Engineer: How does a small protein grip a helical surface where exposed hydrophobic side chains lie among charged and polar ones? The target is a MerR family transcriptional regulator from Flavobacteriaceae, and the binder is a 64-residue minibinder.

Target sequence: MKTISVHQFCAHYDVPQSFVDSLCSFELIEIIVIESTKHIQIQDINRIERLMRMHYELNVNFEGLDIINNLIDQISTLQVDVAFLKNRIEFFE

Starting binder: SRKYIRVYVAEFPEDVSIDEIREETVSTVQNLPDNERFLSFKVAKKDGKVYLIIFTEVEEEEEN

Folding the sequences together gives this model.
């Protein structure tokens, strides 16, 4: 499991730690504690970058981020489910 | 722009459920970067293991 500390992440992206804390409080990301230090999983970086752009560039508040993120996740799930159904249909022809 | 296919592979034991394969696929797709989109998946069995193969399309801007 690859991670980056919250401190390193915030320094790299030039965002306040309060932004990451807010994402965590809305359950948009998971913070992992390793050796008493807060870390972000690398697999979540793309999601965090998207949320960051919406918040800072499009002026979406955290409540809006929560709604949009859940809708995008639902779309992703539906896309995968459609692919699974299509594969099952092909097997039964 | 430039487009190419990326492949993600996940290995499972032979007794993996379809629900576990689905959950892994969803997790992968939900974490894709904005310039990458899900295309399809395949499941293959080999040597007592199950492999999930996920195909995506990446679109990158070309540098002049």
């Amino acid at each position: 499991m690859k991670t980056i500390s919250v401190h390193q992440f915030c320094a790299h992206y030039d965002v306040p730690q309060s932004f990451v804390d807010s994402l965590c409080s809305f359950e948009l990301i998971e913070i992992i504690v390793i050796e008493s230090t807060k870390h972000i999983q690398i697999q979540d970086i793309n999601r965090i970058e998207r949320l960051m752009r919406m918040h800072y560039e499009l002026n979406v508040n955290f409540e809006g981020l929560d709604i949009i993120n859940n809708l995008i996740d639902q779309i992703s799930t539906l896309q995968v489910d459609v692919a699974f159904l299509k594969n099952r249909i092909e097997f039964f022809e | 722009s430039r487009k190419y296919i990326r492949v993600y592979v996940a290995e499972f034991p032979e007794d993996v459920s379809i629900d576990e394969i689905r959950e892994e696929t969803v997790s992968t797709v939900q974490n894709l970067p904005d310039n990458e989109r899900f295309l399809s998946f395949k499941v293959a069995k080999k040597d007592g293991k199950v492999y999930l193969i996920i195909f995506t399309e990446v679109e990158e801007e070309e540098e002049n």

Analyst: It must bury nonpolar surface while giving partners to the polar groups it covers. Every structure and outcome here is a model prediction, so experiments might show something different. Each variant is compared with the baseline, the best design so far.

Engineer: What does R22N+F38I do, in the binder's first helix and second strand?

Analyst: It is predicted to weaken binding greatly. In the starting design, Arg22 forms a salt bridge with target Asp81 and touches target Phe84, while Phe38 rests against the target's Gln79, Val80 and Ala83. The variant has no reliable bound arrangement. Losing either the charge or the broad ring could be responsible.

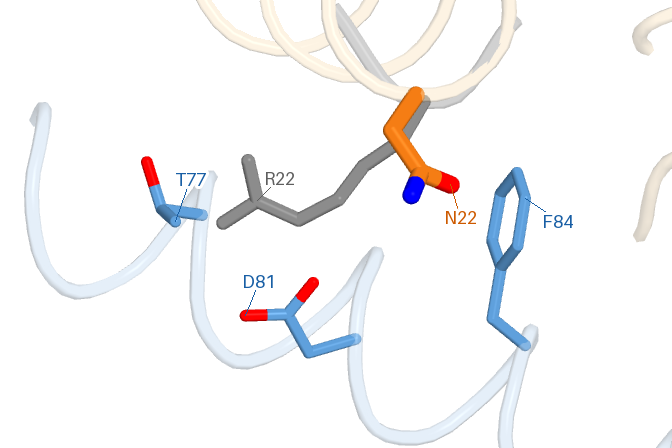
R22N is overlaid on the baseline pose near target Thr77, Asp81 and Phe84, with the old side chain gray, the new orange and target residues blue. Dashes in these pictures mark polar contacts in a single prediction; some don't hold up in repeat predictions, and the text doesn't count them.

Engineer: And N31D+F38S?

Analyst: The predicted effect is strongly negative, and the binder cannot be placed with confidence. Its Asn31, at the helix's end, normally hydrogen-bonds through the backbone to target Asn46. Aspartate could keep that bond but adds a charge, while a small, polar serine at 38 would probably leave the patch around target Val80 uncovered.

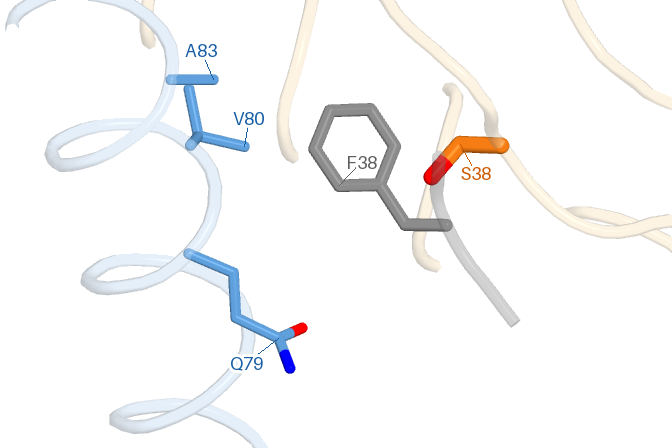
F38S is shown with target Gln79, Val80 and Ala83.

Engineer: What about F38L+F41H, both on the second strand?

Analyst: This variant is far less likely to bind, by the model, and its position is uncertain. Binder Phe41 ordinarily contacts the target's Ala83, Phe84 and Asn87, with a backbone hydrogen bond to the last. Histidine is more polar and leucine at 38 lacks a flat ring, so together they may erode the strand's hydrophobic face.

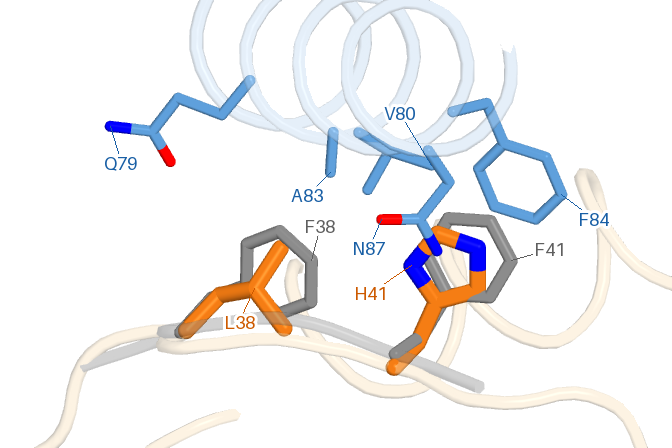
F38L+F41H is shown with target Gln79, Val80, Ala83, Phe84 and Asn87.

Engineer: How does I18W+P33S fare, in the helix and the following loop?

Analyst: The modelled interface deteriorates. Trp18 touches target Phe84 just as isoleucine does, and Ser33 replaces proline's packing against target Asn46 with a hydrogen bond. These contacts do not explain the decline, though a new hydrogen bond need not help when both partners must give up water to form it.

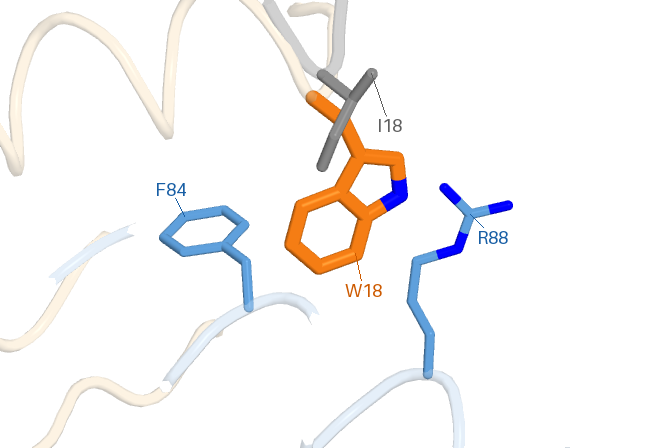
I18W appears beside target Phe84 and Arg88.

Engineer: And I18M+P33T at the same positions?

Analyst: That is predicted to weaken binding too. Met18 still meets target Phe84, and Thr33 still meets target Asn46, so no lost partner accounts for it. Compact isoleucine may fit better than flexible methionine or bulky tryptophan, but both variants also alter the loop.

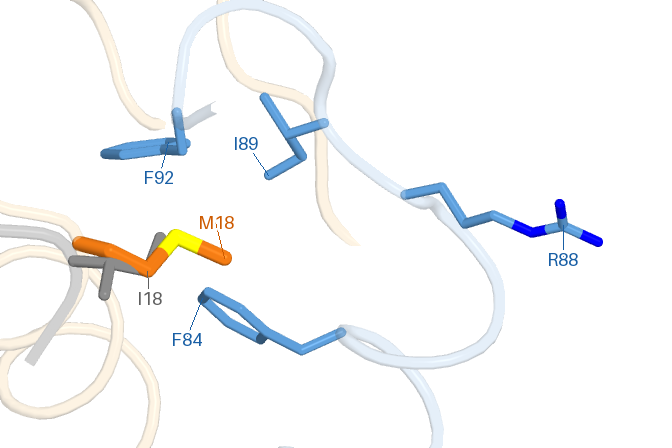
I18M appears beside target Phe84, Arg88, Ile89 and Phe92.

Engineer: What happens with T25K+N31D, both in the helix?

Analyst: The pair is predicted to be severely damaging, with no dependable complex. Binder Thr25 sits against target Val80 and Phe84, an awkward place for a long, charged lysine. Aspartate at 31 may contribute, although its effect cannot be separated.

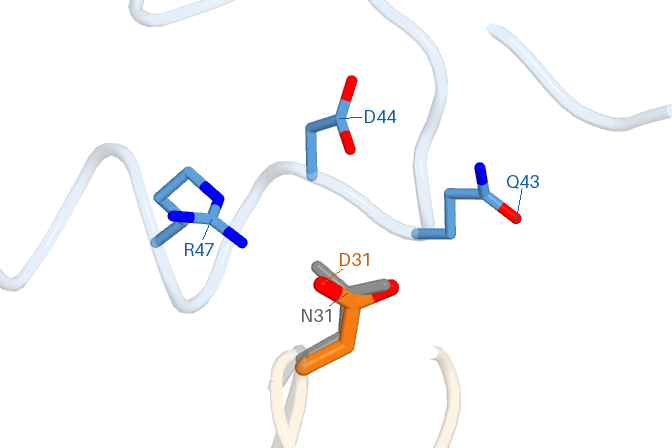
N31D is overlaid on the baseline pose near target Gln43, Asp44 and Arg47.

Engineer: What of I21V+F41L, in helix and strand?

Analyst: It is predicted to be tolerated, with about no change, so the baseline stays. Val21 keeps isoleucine's contact with target Phe84. Leu41 retains target Ala83 and Phe84 but loses both the packing and the backbone bond with target Asn87. A new salt bridge from binder Lys42 to target Glu90 may compensate.

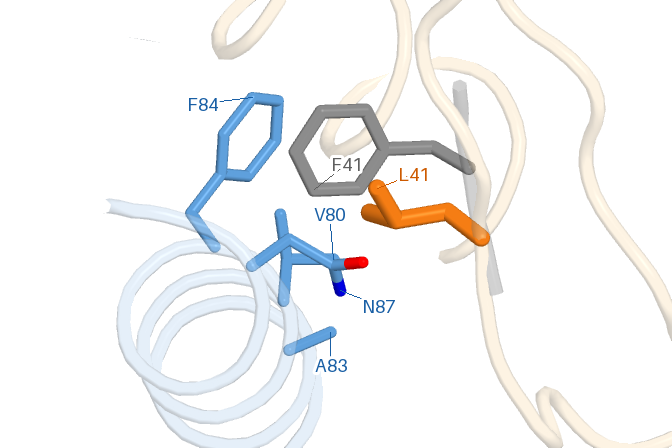
F41L is drawn with target Val80, Ala83, Phe84 and Asn87.

Engineer: How about F38I+F41M?

Analyst: Predicted binding weakens sharply, and no convincing placement emerges. Both replacements are hydrophobic, so that property alone seems insufficient where the two rings cover the target helix around Ala83. Every variant so far that removes binder Phe38 fares very poorly, suggesting its shape matters, though it never changes alone.

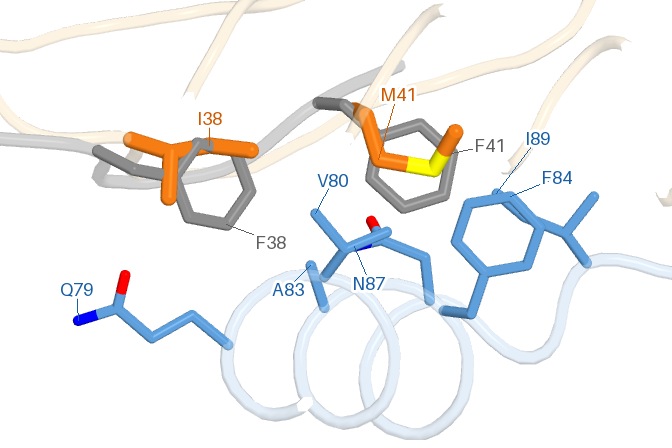
F38I+F41M is drawn with target Gln79, Val80, Ala83, Phe84, Asn87 and Ile89.

Engineer: What does N31Q+D34E do, where the helix runs into the loop?

Analyst: It is predicted to strengthen binding and becomes the baseline. Each side chain grows by a methylene while keeping its chemistry. Gln31 preserves the backbone bond to target Asn46 and now reaches target Gln43. Glu34, like aspartate, lies against target Arg50 and forms salt bridges with it and target Arg53. Extra reach plausibly helps, but neither substitution can take sole credit.

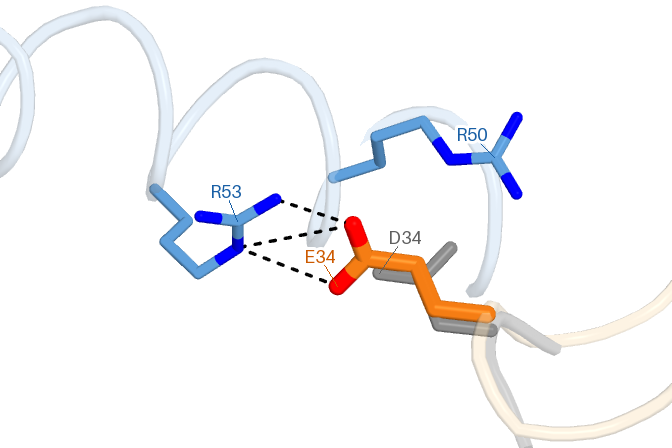
D34E is shown with target Arg50 and Arg53.

Engineer: And R22Q+P33A on that background?

Analyst: The predicted effect is positive, and both substitutions are carried forward. In the baseline, Arg22 has only its salt bridge to target Asp81; Gln22 hydrogen-bonds to that residue and also leans on target Phe84. Ala33 keeps proline's contact with target Asn46, while binder Glu34 loses its salt bridge to target Arg50. Glutamine may suit this boundary between polar and nonpolar surface, or alanine may let the loop settle differently.

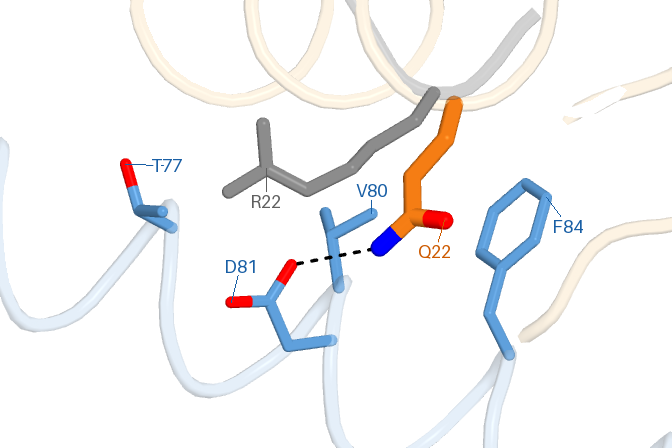
R22Q is shown with target Thr77, Val80, Asp81 and Phe84.

Engineer: What follows from T25F+Q30T in the helix?

Analyst: By the model, binding becomes much less likely, with no trustworthy pose. Phenylalanine may crowd the space Thr25 occupies against target Val80 and Phe84. Binder Gln30 hydrogen-bonds to target Thr77 and the backbone of target Asp73, and threonine is probably too short to do the same.

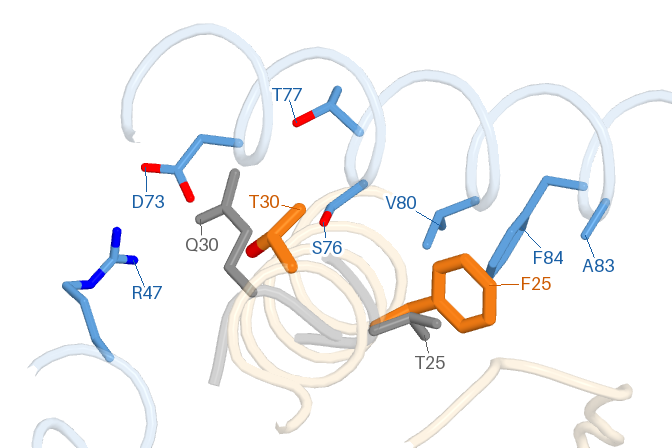
T25F+Q30T is overlaid on the baseline pose near target Arg47, Asp73, Ser76, Thr77, Val80, Ala83 and Phe84.

Engineer: And Q22M+Q31Y?

Analyst: This is predicted to be highly damaging, leaving the bound geometry unresolved. Methionine cannot donate the hydrogen bond that Gln22 gives target Asp81. Tyrosine puts a large, rigid ring where Gln31 meets target Gln43 and Asn46. Either could disrupt the fit.

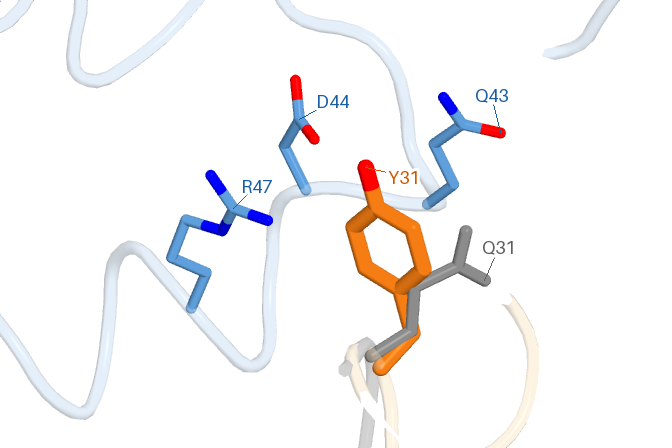
Q31Y appears beside target Gln43, Asp44 and Arg47.

Engineer: How does V26T+F41L do?

Analyst: The modelled interface deteriorates greatly. In the binder helix, Val26 touches target Thr77 and Val80, whereas Thr26 keeps only Thr77. Leu41 holds target Phe84 but gives up target Ala83 and Asn87. Binder Phe38 also loses target Val80, and binder Glu34 no longer lies against target Arg50. Since F41L is tolerated alongside I21V, suspicion falls on threonine's hydroxyl near a nonpolar surface, although the backgrounds differ.

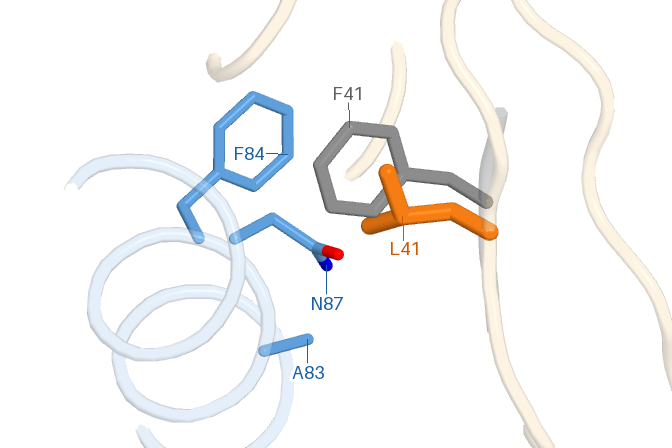
F41L appears beside target Ala83, Phe84 and Asn87.

Engineer: What about I18M+L32E, in helix and loop?

Analyst: The predicted effect is very negative. Met18 maintains contact with target Phe84. Leu32 only grazes target Asn46, and Glu32 has no consistent partner. Yet binder Val29 loses target Ser76, and binder Gln31 loses both target Gln43 and its backbone bond to target Asn46. Leucine may support the end of the binder's helix, positioning its neighbors.

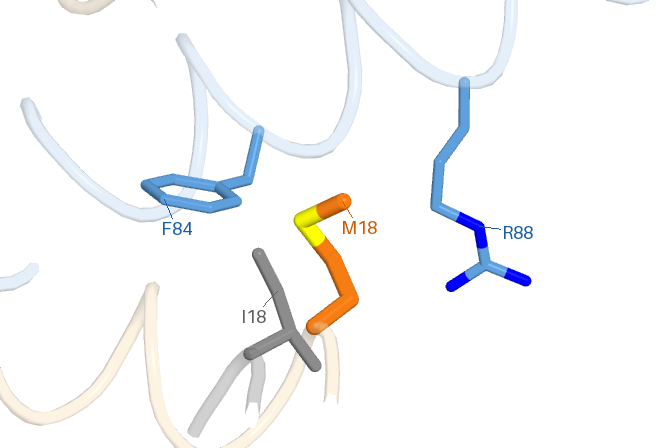
I18M is drawn with target Phe84 and Arg88.

Engineer: And V26N+F41E?

Analyst: It is predicted to weaken binding drastically, and the binder finds no well-defined position. Val26 normally covers target Thr77 and Val80, and Phe41 covers target Ala83, Phe84 and Asn87. Burying an amide and a carboxylate against that partly nonpolar surface would probably cost more in lost hydration than it returns.

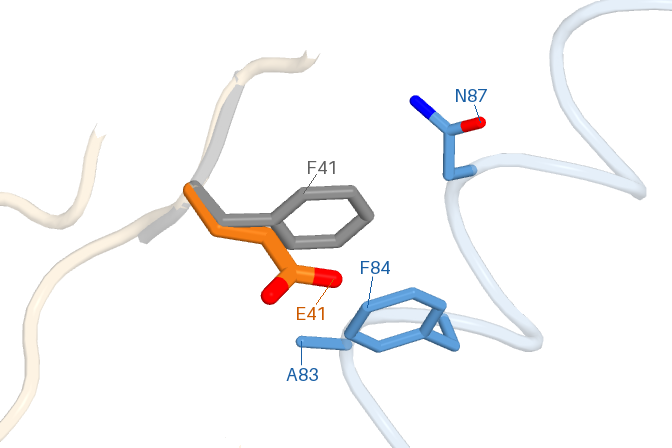
F41E is overlaid on the baseline pose near target Ala83, Phe84 and Asn87.

Engineer: What is the result of E34K+F41N?

Analyst: The model makes this variant much less likely to bind and gives no credible complex. Lysine replaces Glu34's salt bridge to target Arg53 with likely repulsion from that arginine and target Arg50. Asparagine at 41 also removes the ring beside target Phe84, so charge reversal may be only part of the cause.

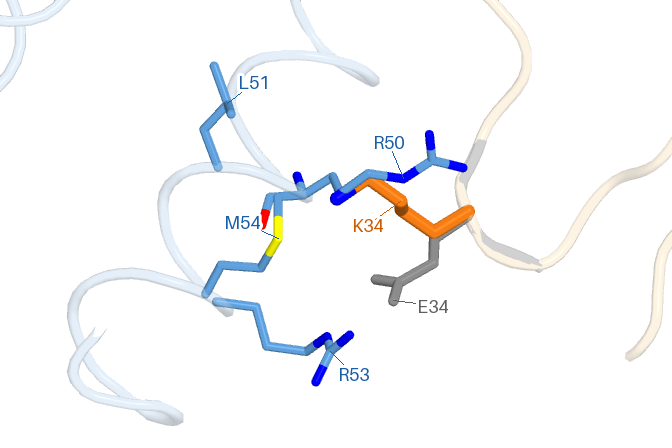
E34K is overlaid on the baseline pose near target Arg50, Leu51, Arg53 and Met54.

Engineer: How about V29S+F41W?

Analyst: Predicted binding is again far weaker, with placement uncertain. Val29, in the binder helix, nestles against target Ser76 and Val80, where serine would offer less nonpolar surface. Tryptophan keeps position 41 aromatic but may be too large beside target Ala83 and Phe84.

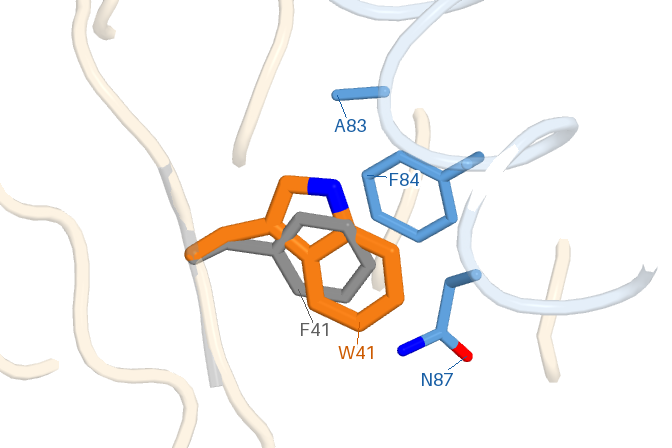
F41W is overlaid on the baseline pose near target Ala83, Phe84 and Asn87.

Engineer: And Q30Y+L32Q?

Analyst: The modelled interface deteriorates markedly, despite new contacts. Tyr30 touches the target's Arg47, Ile72 and Asp73 and hydrogen-bonds to its Asn69. Binder Gln32 and Phe41 make backbone bonds to target Arg50 and Asn87, respectively, and binder Gln31 bonds to target Asp44. However, Gln30's bonds to target Asp73 and Thr77 disappear, as does the packing of binder Glu34 against target Arg50 and binder Phe38 against target Val80. Those losses, or the removal of Leu32, may outweigh the gains.

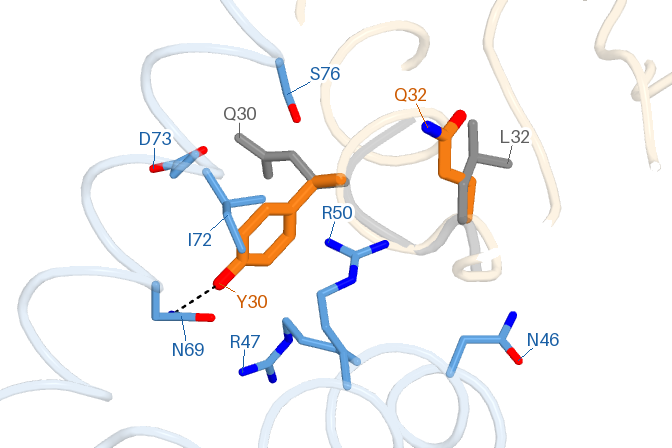
Q30Y+L32Q is shown with target Asn46, Arg47, Arg50, Asn69, Ile72, Asp73 and Ser76.

Engineer: Which design is best overall?

Analyst: The one carrying R22Q+N31Q+P33A+D34E. By the model, it is far more likely to bind than the starting design, and its interface is predicted with confidence.

Final binder: SRKYIRVYVAEFPEDVSIDEIQEETVSTVQQLAENERFLSFKVAKKDGKVYLIIFTEVEEEEEN

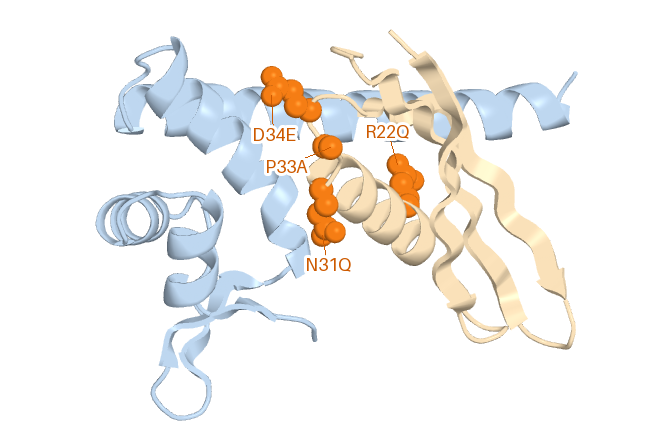
The final complex has the target in pale blue and the binder in pale orange, with side chains that differ from the start as orange spheres.

Engineer: What does this target want from a binder?

Analyst: The predictions favor close hydrophobic cover over the target's Val80, Ala83 and Phe84. The binder supplies it with compact Ile18, Ile21, Thr25, Val26 and Val29 on the helix, plus Phe38 and Phe41 on the strand. Valine at 21 with leucine at 41 is tolerated in the starting background.

Around that core, they favor polar side chains with reach: Gln22 for target Asp81, Gln30 for target Asp73 and Thr77, Gln31 for target Gln43, and acidic Glu34 facing target Arg50 and Arg53. The preferred binder loop keeps Leu32 and has alanine at 33.

Because substitutions come in pairs, these individual preferences are inferences. The predictions argue against adding charge, polarity or much bulk to the core, removing the ring at binder position 38, making 32 polar, or placing a positive charge at 34. Extra hydrogen bonds at the rim appear a poor trade when established packing is lost.